# Substitutions in a minibinder against an Endozoicomonas atrinae transcriptional regulator

The target is a helix-turn-helix transcriptional regulator from Endozoicomonas atrinae, or possibly one domain of it: MITVKGNKYELDCLQVTPRQAEFIILLAEGHSQRQIAAMNGVSYQAVTARLSVVKEKLQANNAVEIVAICFAEGWMRKIQEETHG

The starting design is a 65-residue, three-helix minibinder: SRIERFASKVISRAEKNGKVEDLKKQVKEALEMLKDEKNSQAVIKALEIAFDKLEKLKKKLEKKS

Backbone model:
Amino acid sequence: MITVKGNKYELDCLQVTPRQAEFIILLAEGHSQRQIAAMNGVSYQAVTARLSVVKEKLQANNAVEIVAICFAEGWMRKIQEETHG
Amino acid sequence: SRIERFASKVISRAEKNGKVEDLKKQVKEALEMLKDEKNSQAVIKALEIAFDKLEKLKKKLEKKS
Repeated sequence: MITVKGNKYELDCLQVTPRQAEFIILLAEGHSQRQIAAMNGVSYQAVTARLSVVKEKLQANNAVEIVAICFAEGWMRKIQEETHG
Repeated sequence: SRIERFASKVISRAEKNGKVEDLKKQVKEALEMLKDEKNSQAVIKALEIAFDKLEKLKKKLEKKS
């Protein structure tokens, strides 16, 4: 099982790919889909298309529900704070 | 209503596996985790709706019919 880690949250890739998990984490951290596109060097449409695949897979109606499902299922959680210099 | 449909599917799967209390606990922990996050208000609302449905489902299971 692969776990993708962001700044605040990590997501277990049980139902989504690691690339999809990267986008979901950025949504949970408060970024818009346009910001996600800029951050990843892709078009806005590429982000919306990838999230549409996730929406169909999880039977979610929007990006907010995707994030909510991930938290509710226990796939997503806060990263435990570690000491980094 | 789409949020309700989504929540019902997840809850139904948890009910069949006997994991309603586990899912309810996970949703409550997620709400506590996110209450300090100003950017997560839409997610918080979705989780509150899921939690409410889990509570209603639990009450239905406790009723004899």

The site centres on a largely hydrophobic helical surface of the target, formed by Val64, Val67, Ala68, Ile69, Phe71 and Ala72. Around it lie the target's Tyr9 and its polar or charged Lys8, Gln59, Asn61, Glu65, Glu73, Arg77 and Lys78. Binder helix 1 runs past target Asn61 and Ile69, helix 2 reaches from target Ala72 to Lys78, and helix 3 covers target Val64 and Ala68. All structures and binding outcomes described here are computed, not measured.

Each mutant is made from, and compared with, the best design so far, called the incumbent. Substitutions are always in the binder, and target residues are marked as such.

Mutant 1. Arg2→Tyr/Leu47→Val changes a helix 1 residue that touches target Asn61 and hydrogen-bonds to it through the backbone, along with a helix 3 leucine resting on target Ala68, Phe71 and Ala72. Predicted affinity falls. The binder can no longer be placed reliably on the target, and this pair alone does not show which substitution is responsible.

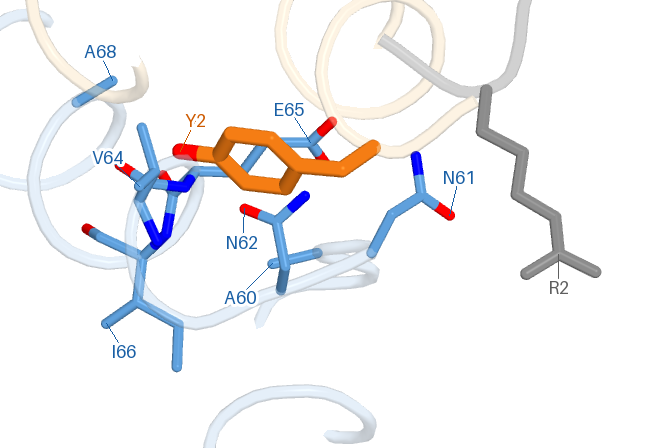
Arg2→Tyr overlaid on the starting complex, with the old side chain gray, the new one orange and target residues, including Asn61, Asn62 and Glu65, blue. The close-ups each come from a single predicted structure, whose polar contacts are dashed; the text goes by what most predictions agree on, which may be fewer bonds.

Mutant 2. Arg2→Glu reverses the charge of the residue lying against target Asn61. Predicted binding is improved, and this mutant becomes the incumbent. Glu2 hydrogen-bonds to target Asn61 in place of the earlier backbone bond, and binder Phe6 gains contact with target Glu65. The benefit may come from the new bond or simply from removing a long, positive side chain from the start of a helix, where positive charge is generally unfavourable.

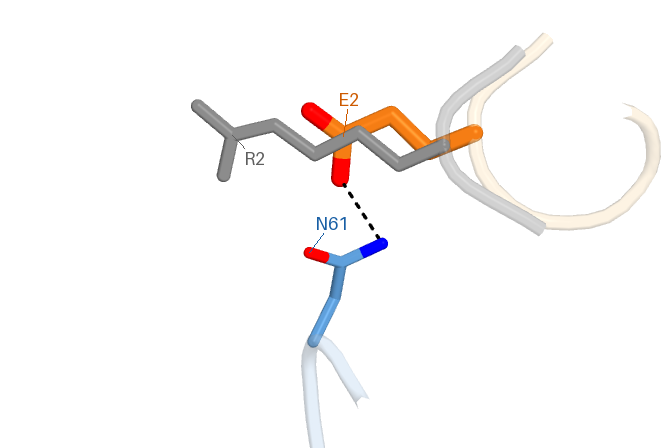
Arg2→Glu beside target Asn61.

Mutant 3. Leu23→Ser puts a small polar residue in helix 2 where leucine touches target Ala72. The result is a fall in predicted affinity. Ser23 makes no lasting contact, and binder Val43 loses target Val64. New polar links form from binder Glu2, Lys9 and Arg13 to target Asn62, Glu65 and the Leu58 backbone, respectively, but they apparently do not make up for the lost hydrophobic cover.

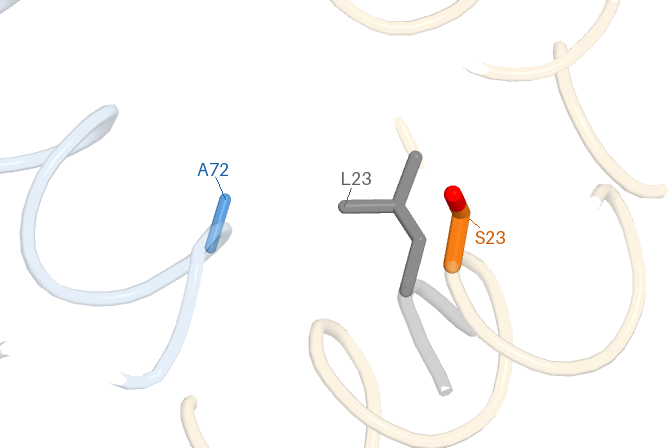
Leu23→Ser beside target Ala72.

Mutant 4. Val27→His replaces another residue in contact with target Ala72, one turn along helix 2. Predicted binding is greatly reduced, and no dependable arrangement of the complex emerges. An alanine lets the opposing helix come very close, so there is probably little room for a larger, polar ring.

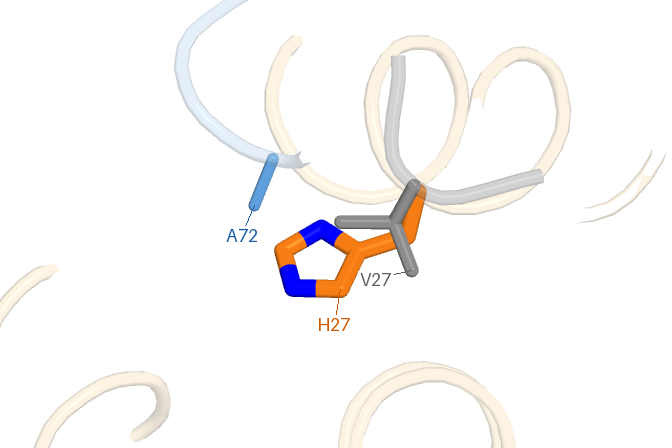
Val27→His beside target Ala72.

Mutant 5. Met33→Gln exchanges the helix 2 methionine lying across target Phe71, Arg77 and Lys78 for an amide of similar reach. Predicted affinity falls, and the binder's placement becomes uncertain. In this incumbent, the nonpolar methionine may be a better partner for the aromatic ring of target Phe71.

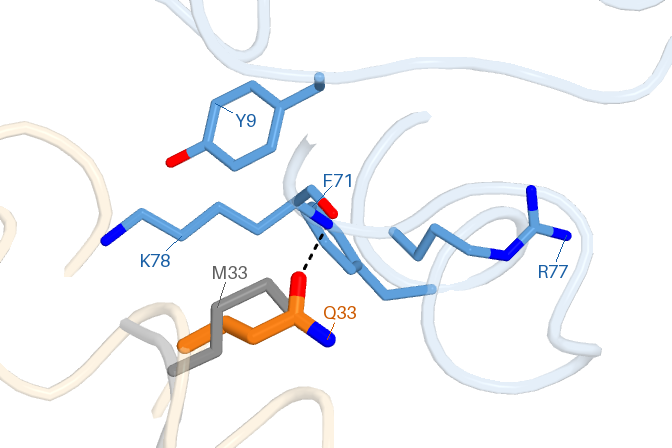
Met33→Gln among target Tyr9, Phe71, Arg77 and Lys78.

Mutant 6. Leu34→Met alters the next residue, which sits against target Tyr9 and Phe71. Although the exchange is conservative, predicted affinity falls steeply. The modelled complex is too uncertain to show new contacts. Hydrophobicity alone seems insufficient here, and branched leucine may fit the two rings better than a longer, more flexible chain.

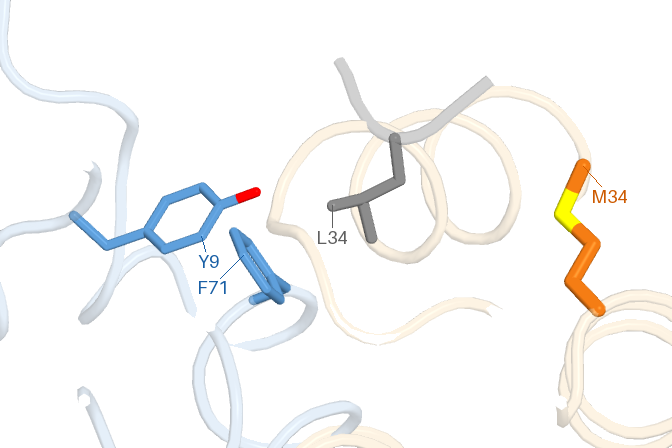
Leu34→Met overlaid on the incumbent complex, with target Tyr9 and Phe71.

Mutant 7. Met33→Lys brings a positive charge to the position touching target Phe71, Arg77 and Lys78. Predicted binding is sharply reduced, with no settled fit between the chains. Repulsion from the two basic target residues is a likely cause, together with the cost of partly burying a charge.

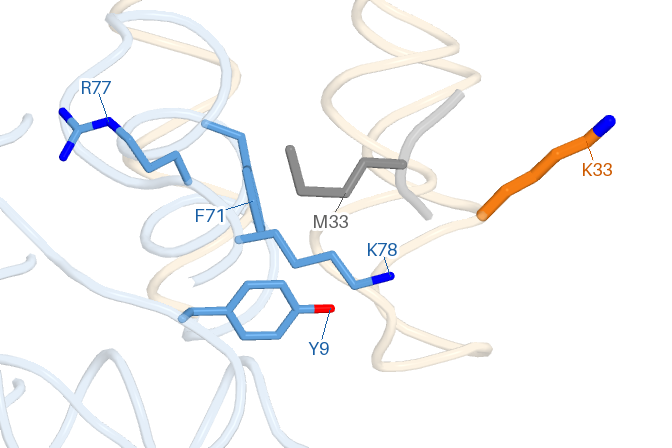
Met33→Lys overlaid on the incumbent complex, with target Tyr9, Phe71, Arg77 and Lys78.

Mutant 8. Leu47→Val, now on its own, shortens a side chain that rests on target Ala68 in the incumbent. There is a large fall in predicted affinity, and the binder has no reliable position. Valine probably cannot reach as far across the interface, and its β-branching suits a helix less well. This substitution could therefore account for mutant 1, leaving the effect of Tyr2 unknown.

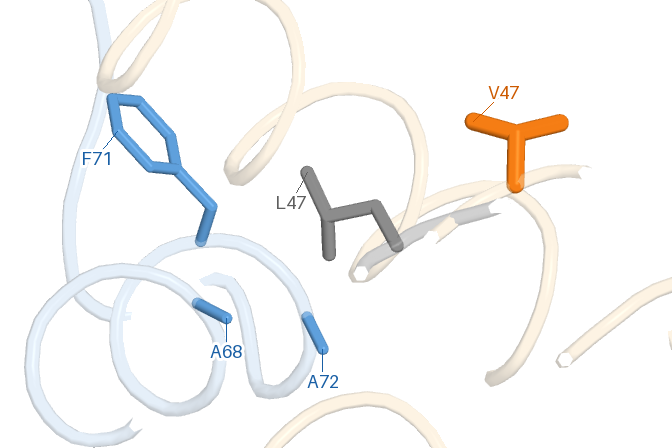
Leu47→Val overlaid on the incumbent complex, with target Ala68, Phe71 and Ala72.

Mutant 9. Met33→Tyr places an aromatic ring where methionine meets target Phe71, Arg77 and Lys78. Predicted affinity falls far below the incumbent's. No trustworthy contacts can be read, but a broad, rigid ring plausibly fails to fit a space that a slender chain can follow.

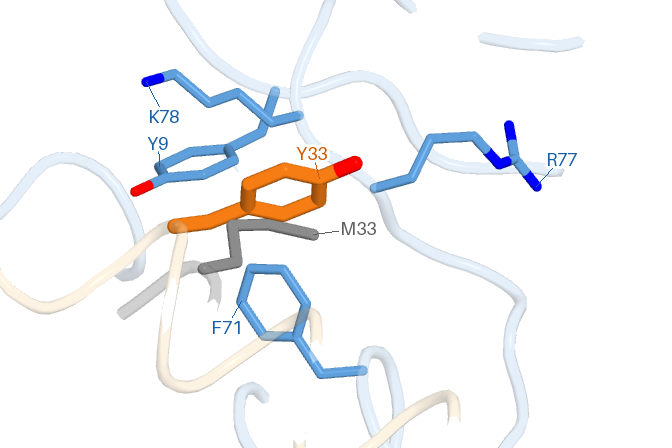
Met33→Tyr among target Tyr9, Phe71, Arg77 and Lys78.

Mutant 10. Glu2→Asp/Glu37→Ile shortens the hydrogen-bond partner of target Asn61 and replaces a loop glutamate that lies against target Lys8 in a salt bridge. Predicted binding is strongly reduced, and the complex is poorly defined. Isoleucine cannot pair with lysine, and aspartate may fall short of target Asn61, but neither substitution is isolated, so either or both could matter.

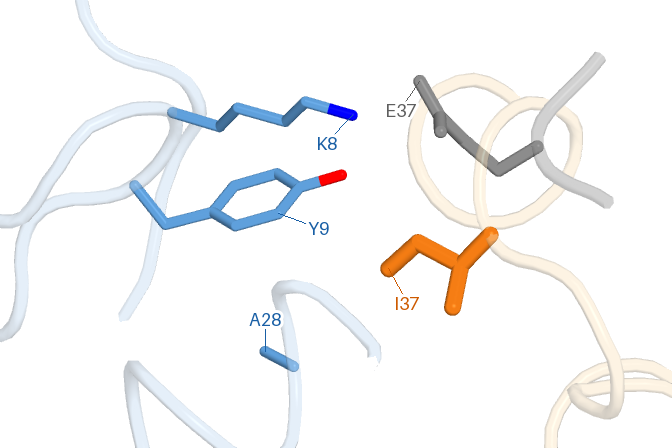
Glu37→Ile near target Lys8, Tyr9 and Ala28.

Mutant 11. Asn39→Ser trims a loop residue that hydrogen-bonds to the backbone of target Glu29 and touches target Gly30. Predicted affinity falls a long way, leaving the binder's orientation in doubt. Serine can also form hydrogen bonds, but it may be too short to bridge this gap or may support a different loop shape.

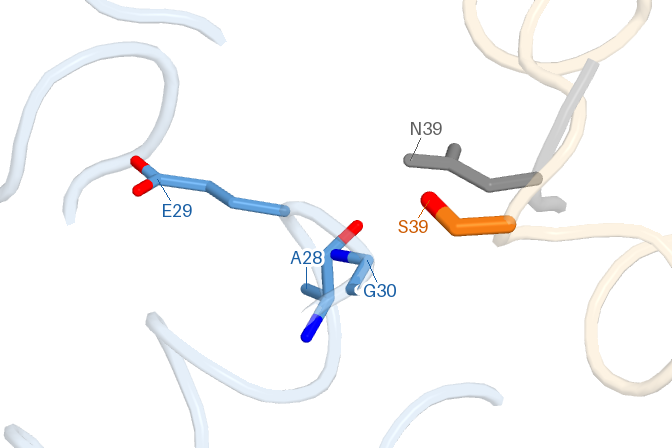
Asn39→Ser overlaid on the incumbent complex, with target Ala28, Glu29 and Gly30.

Mutant 12. Arg13→Leu removes a helix 1 charge that only grazes target Glu73. Predicted binding is reduced severely, and no convincing complex forms in the model. So faint a contact does not explain the loss, although longer-range attraction to the target's glutamate could contribute.

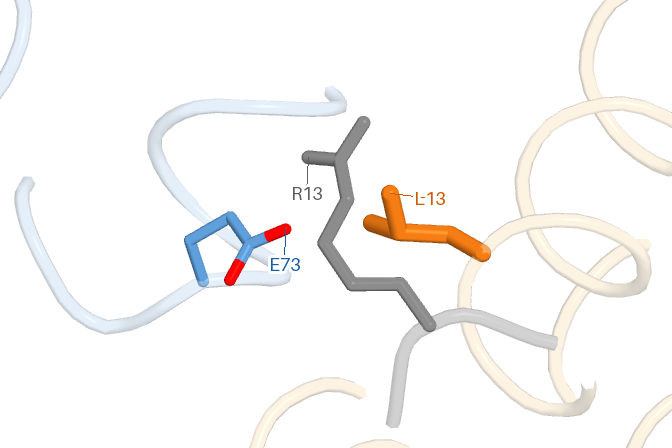
Arg13→Leu near target Glu73.

Mutant 13. Glu2→Gln keeps the length of the residue hydrogen-bonded to target Asn61 while removing its charge. Predicted binding is essentially unchanged, and the incumbent keeps Glu2. Gln2 touches target Asn61 without the hydrogen bond. Neither that bond nor the negative charge appears essential, which suggests that mutant 2 benefits mainly from losing arginine.

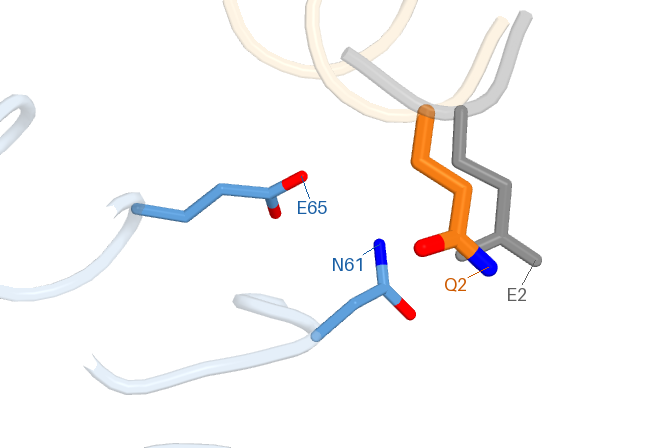
Glu2→Gln near target Asn61 and Glu65.

Mutant 14. Ile3→Pro changes a residue that touches target Glu65 in the starting design but has no persistent partner in the incumbent. Predicted affinity falls. Pro3 likewise finds no steady partner, and binder Glu2 gains a hydrogen bond to target Asn62, so the contacts do not account for the result. Proline may disturb the first turn of helix 1 or its packing within the binder.

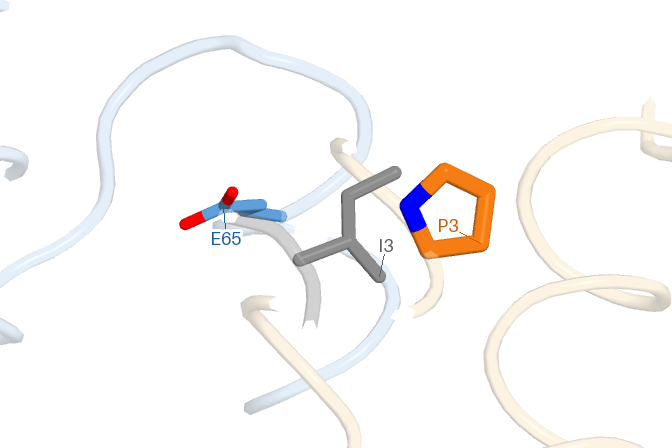
Ile3→Pro near target Glu65.

Mutant 15. Ala46→His enlarges a helix 3 residue that only just reaches target Val64 and Ala68. Predicted affinity rises substantially, and His46 joins Glu2 in the new incumbent. The ring lies against target Val64, which binder Val43 no longer touches. Binder Lys9 also gains a salt bridge to target Glu65, and binder Leu47 regains target Ala72. Histidine probably fills space that alanine leaves open and adjusts how the helices sit.

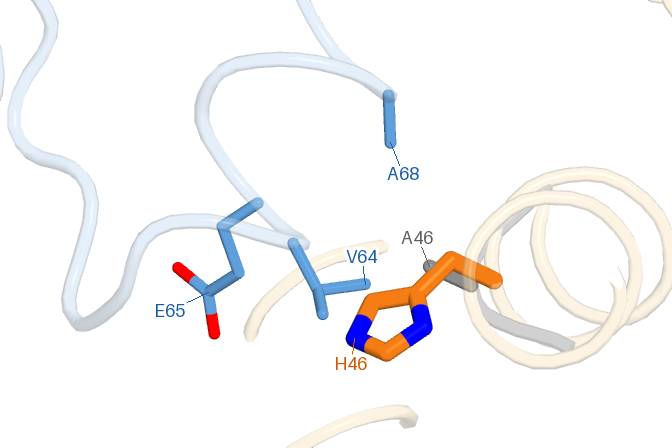
Ala46→His beside target Val64, Glu65 and Ala68.

Mutant 16. Glu37→Ser/Leu47→Tyr replaces the loop glutamate, now salt-bridged to both target Lys8 and Lys78, and the leucine on target Ala68 and Ala72. Predicted binding is much reduced, with no clear bound arrangement. Lost charge pairing and crowding by tyrosine are both plausible causes, and this mutant cannot separate them.

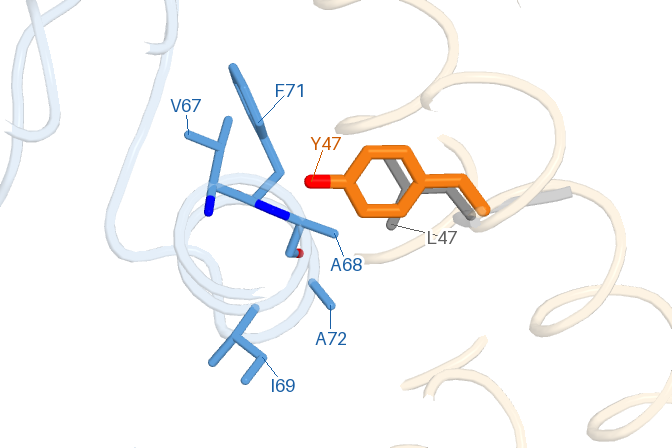
Leu47→Tyr overlaid on the incumbent complex, with target residues including Ala68, Phe71 and Ala72.

Mutant 17. Phe6→Leu swaps the helix 1 ring spanning target Glu65, Ala68 and Ile69 for a smaller aliphatic group. Predicted affinity falls heavily, and the interface cannot be modelled with confidence. Leucine likely lacks the broad, flat surface needed to cover this stretch of the target helix.

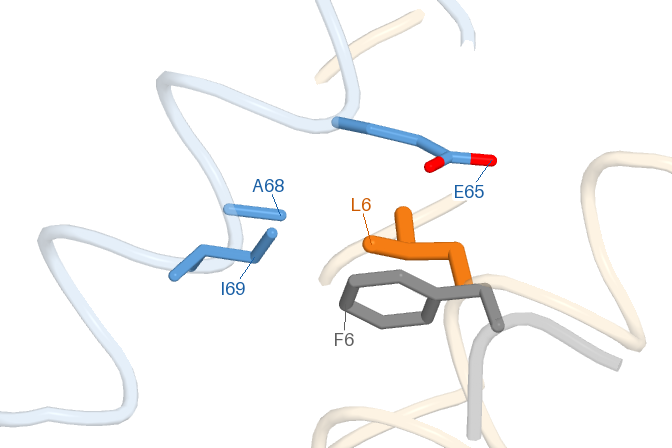
Phe6→Leu beside target Glu65, Ala68 and Ile69.

Mutant 18. Gln26→Asn/Met33→Gln shortens a helix 2 amide touching target Gly74 and replaces the methionine that contacts target Phe71, Arg77 and Lys78, with a backbone hydrogen bond to the last. Predicted binding is improved, and both substitutions are kept. Asn26 hydrogen-bonds to the backbone of target Ala72 and Glu73 and lies against target Ala72 and Gly74. Gln33 gives up target Phe71, stays against target Arg77 and Lys78, and hydrogen-bonds to the latter's backbone. Binder Arg13 gains a salt bridge to target Glu73, while binder Lys9 and Leu47 lose their packing against target Gln59 and Ala72, respectively. Since Met33→Gln alone lowers predicted affinity in mutant 5, its effect may depend on context or be outweighed here. Asn26 is never tested alone and His46 is now present too, so the gain can be assigned only to the pair.

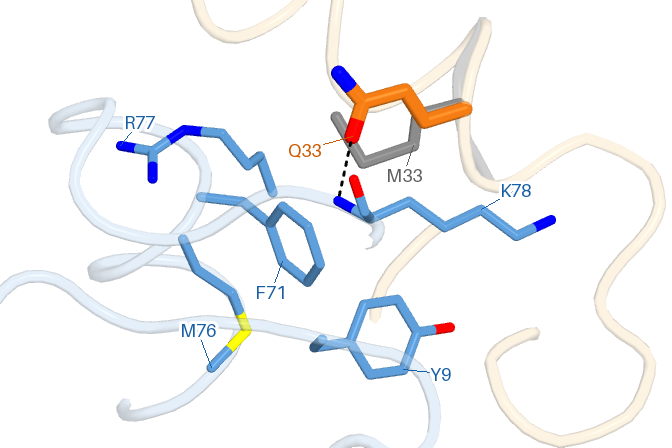
Met33→Gln among target Tyr9, Phe71, Met76, Arg77 and Lys78.

The best design overall is mutant 18, which carries Arg2→Glu/Gln26→Asn/Met33→Gln/Ala46→His. Its predicted binding is greatly improved over the starting design, and its interface is modelled with confidence.

Final sequence: SEIERFASKVISRAEKNGKVEDLKKNVKEALEQLKDEKNSQAVIKHLEIAFDKLEKLKKKLEKKS

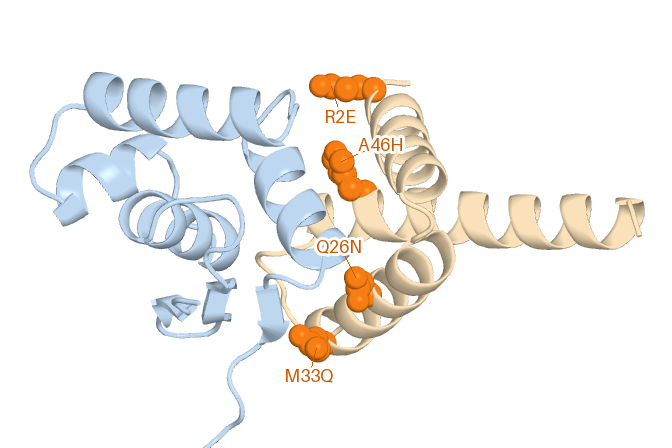
The final complex, with the target pale blue, the binder pale orange and the side chains that differ from the start as orange spheres.

The predictions favor a binder that covers the target's central helix with closely fitted hydrophobic side chains. That means an aromatic ring at position 6 over target Ala68 and Ile69, Leu23 and compact Val27 on target Ala72, Leu34 against target Tyr9 and Phe71, and Leu47 on target Ala68. Binder Ala30, Ala42 and Val43 complete this surface but are untested. Added bulk is favored at position 46, where histidine reaches target Val64.

Around that core, the predictions favor amides near the target's backbone and charges that complement its side chains. Binder Asn26 and Gln33, taken together, bond to the target backbone at Ala72, Glu73 and Lys78, while binder Asn39 sits against target Gly30. Binder Lys9 and Arg13 pair with target Glu65 and Glu73, and binder Glu37 with target Lys8 and Lys78, although only Arg13 among these charges is tested alone. At position 2, glutamate and glutamine serve about equally, and arginine less well.

The changes to avoid, on these predictions, are smaller side chains at binder positions 6, 23, 39 and 47, rings at 27 or 33, positive charge at 33, leucine in place of Arg13 and proline at 3. Even exchanges among hydrophobic residues, such as Leu34→Met, carry a large cost in predicted affinity, so this target appears to want a close match in shape as well as in chemistry.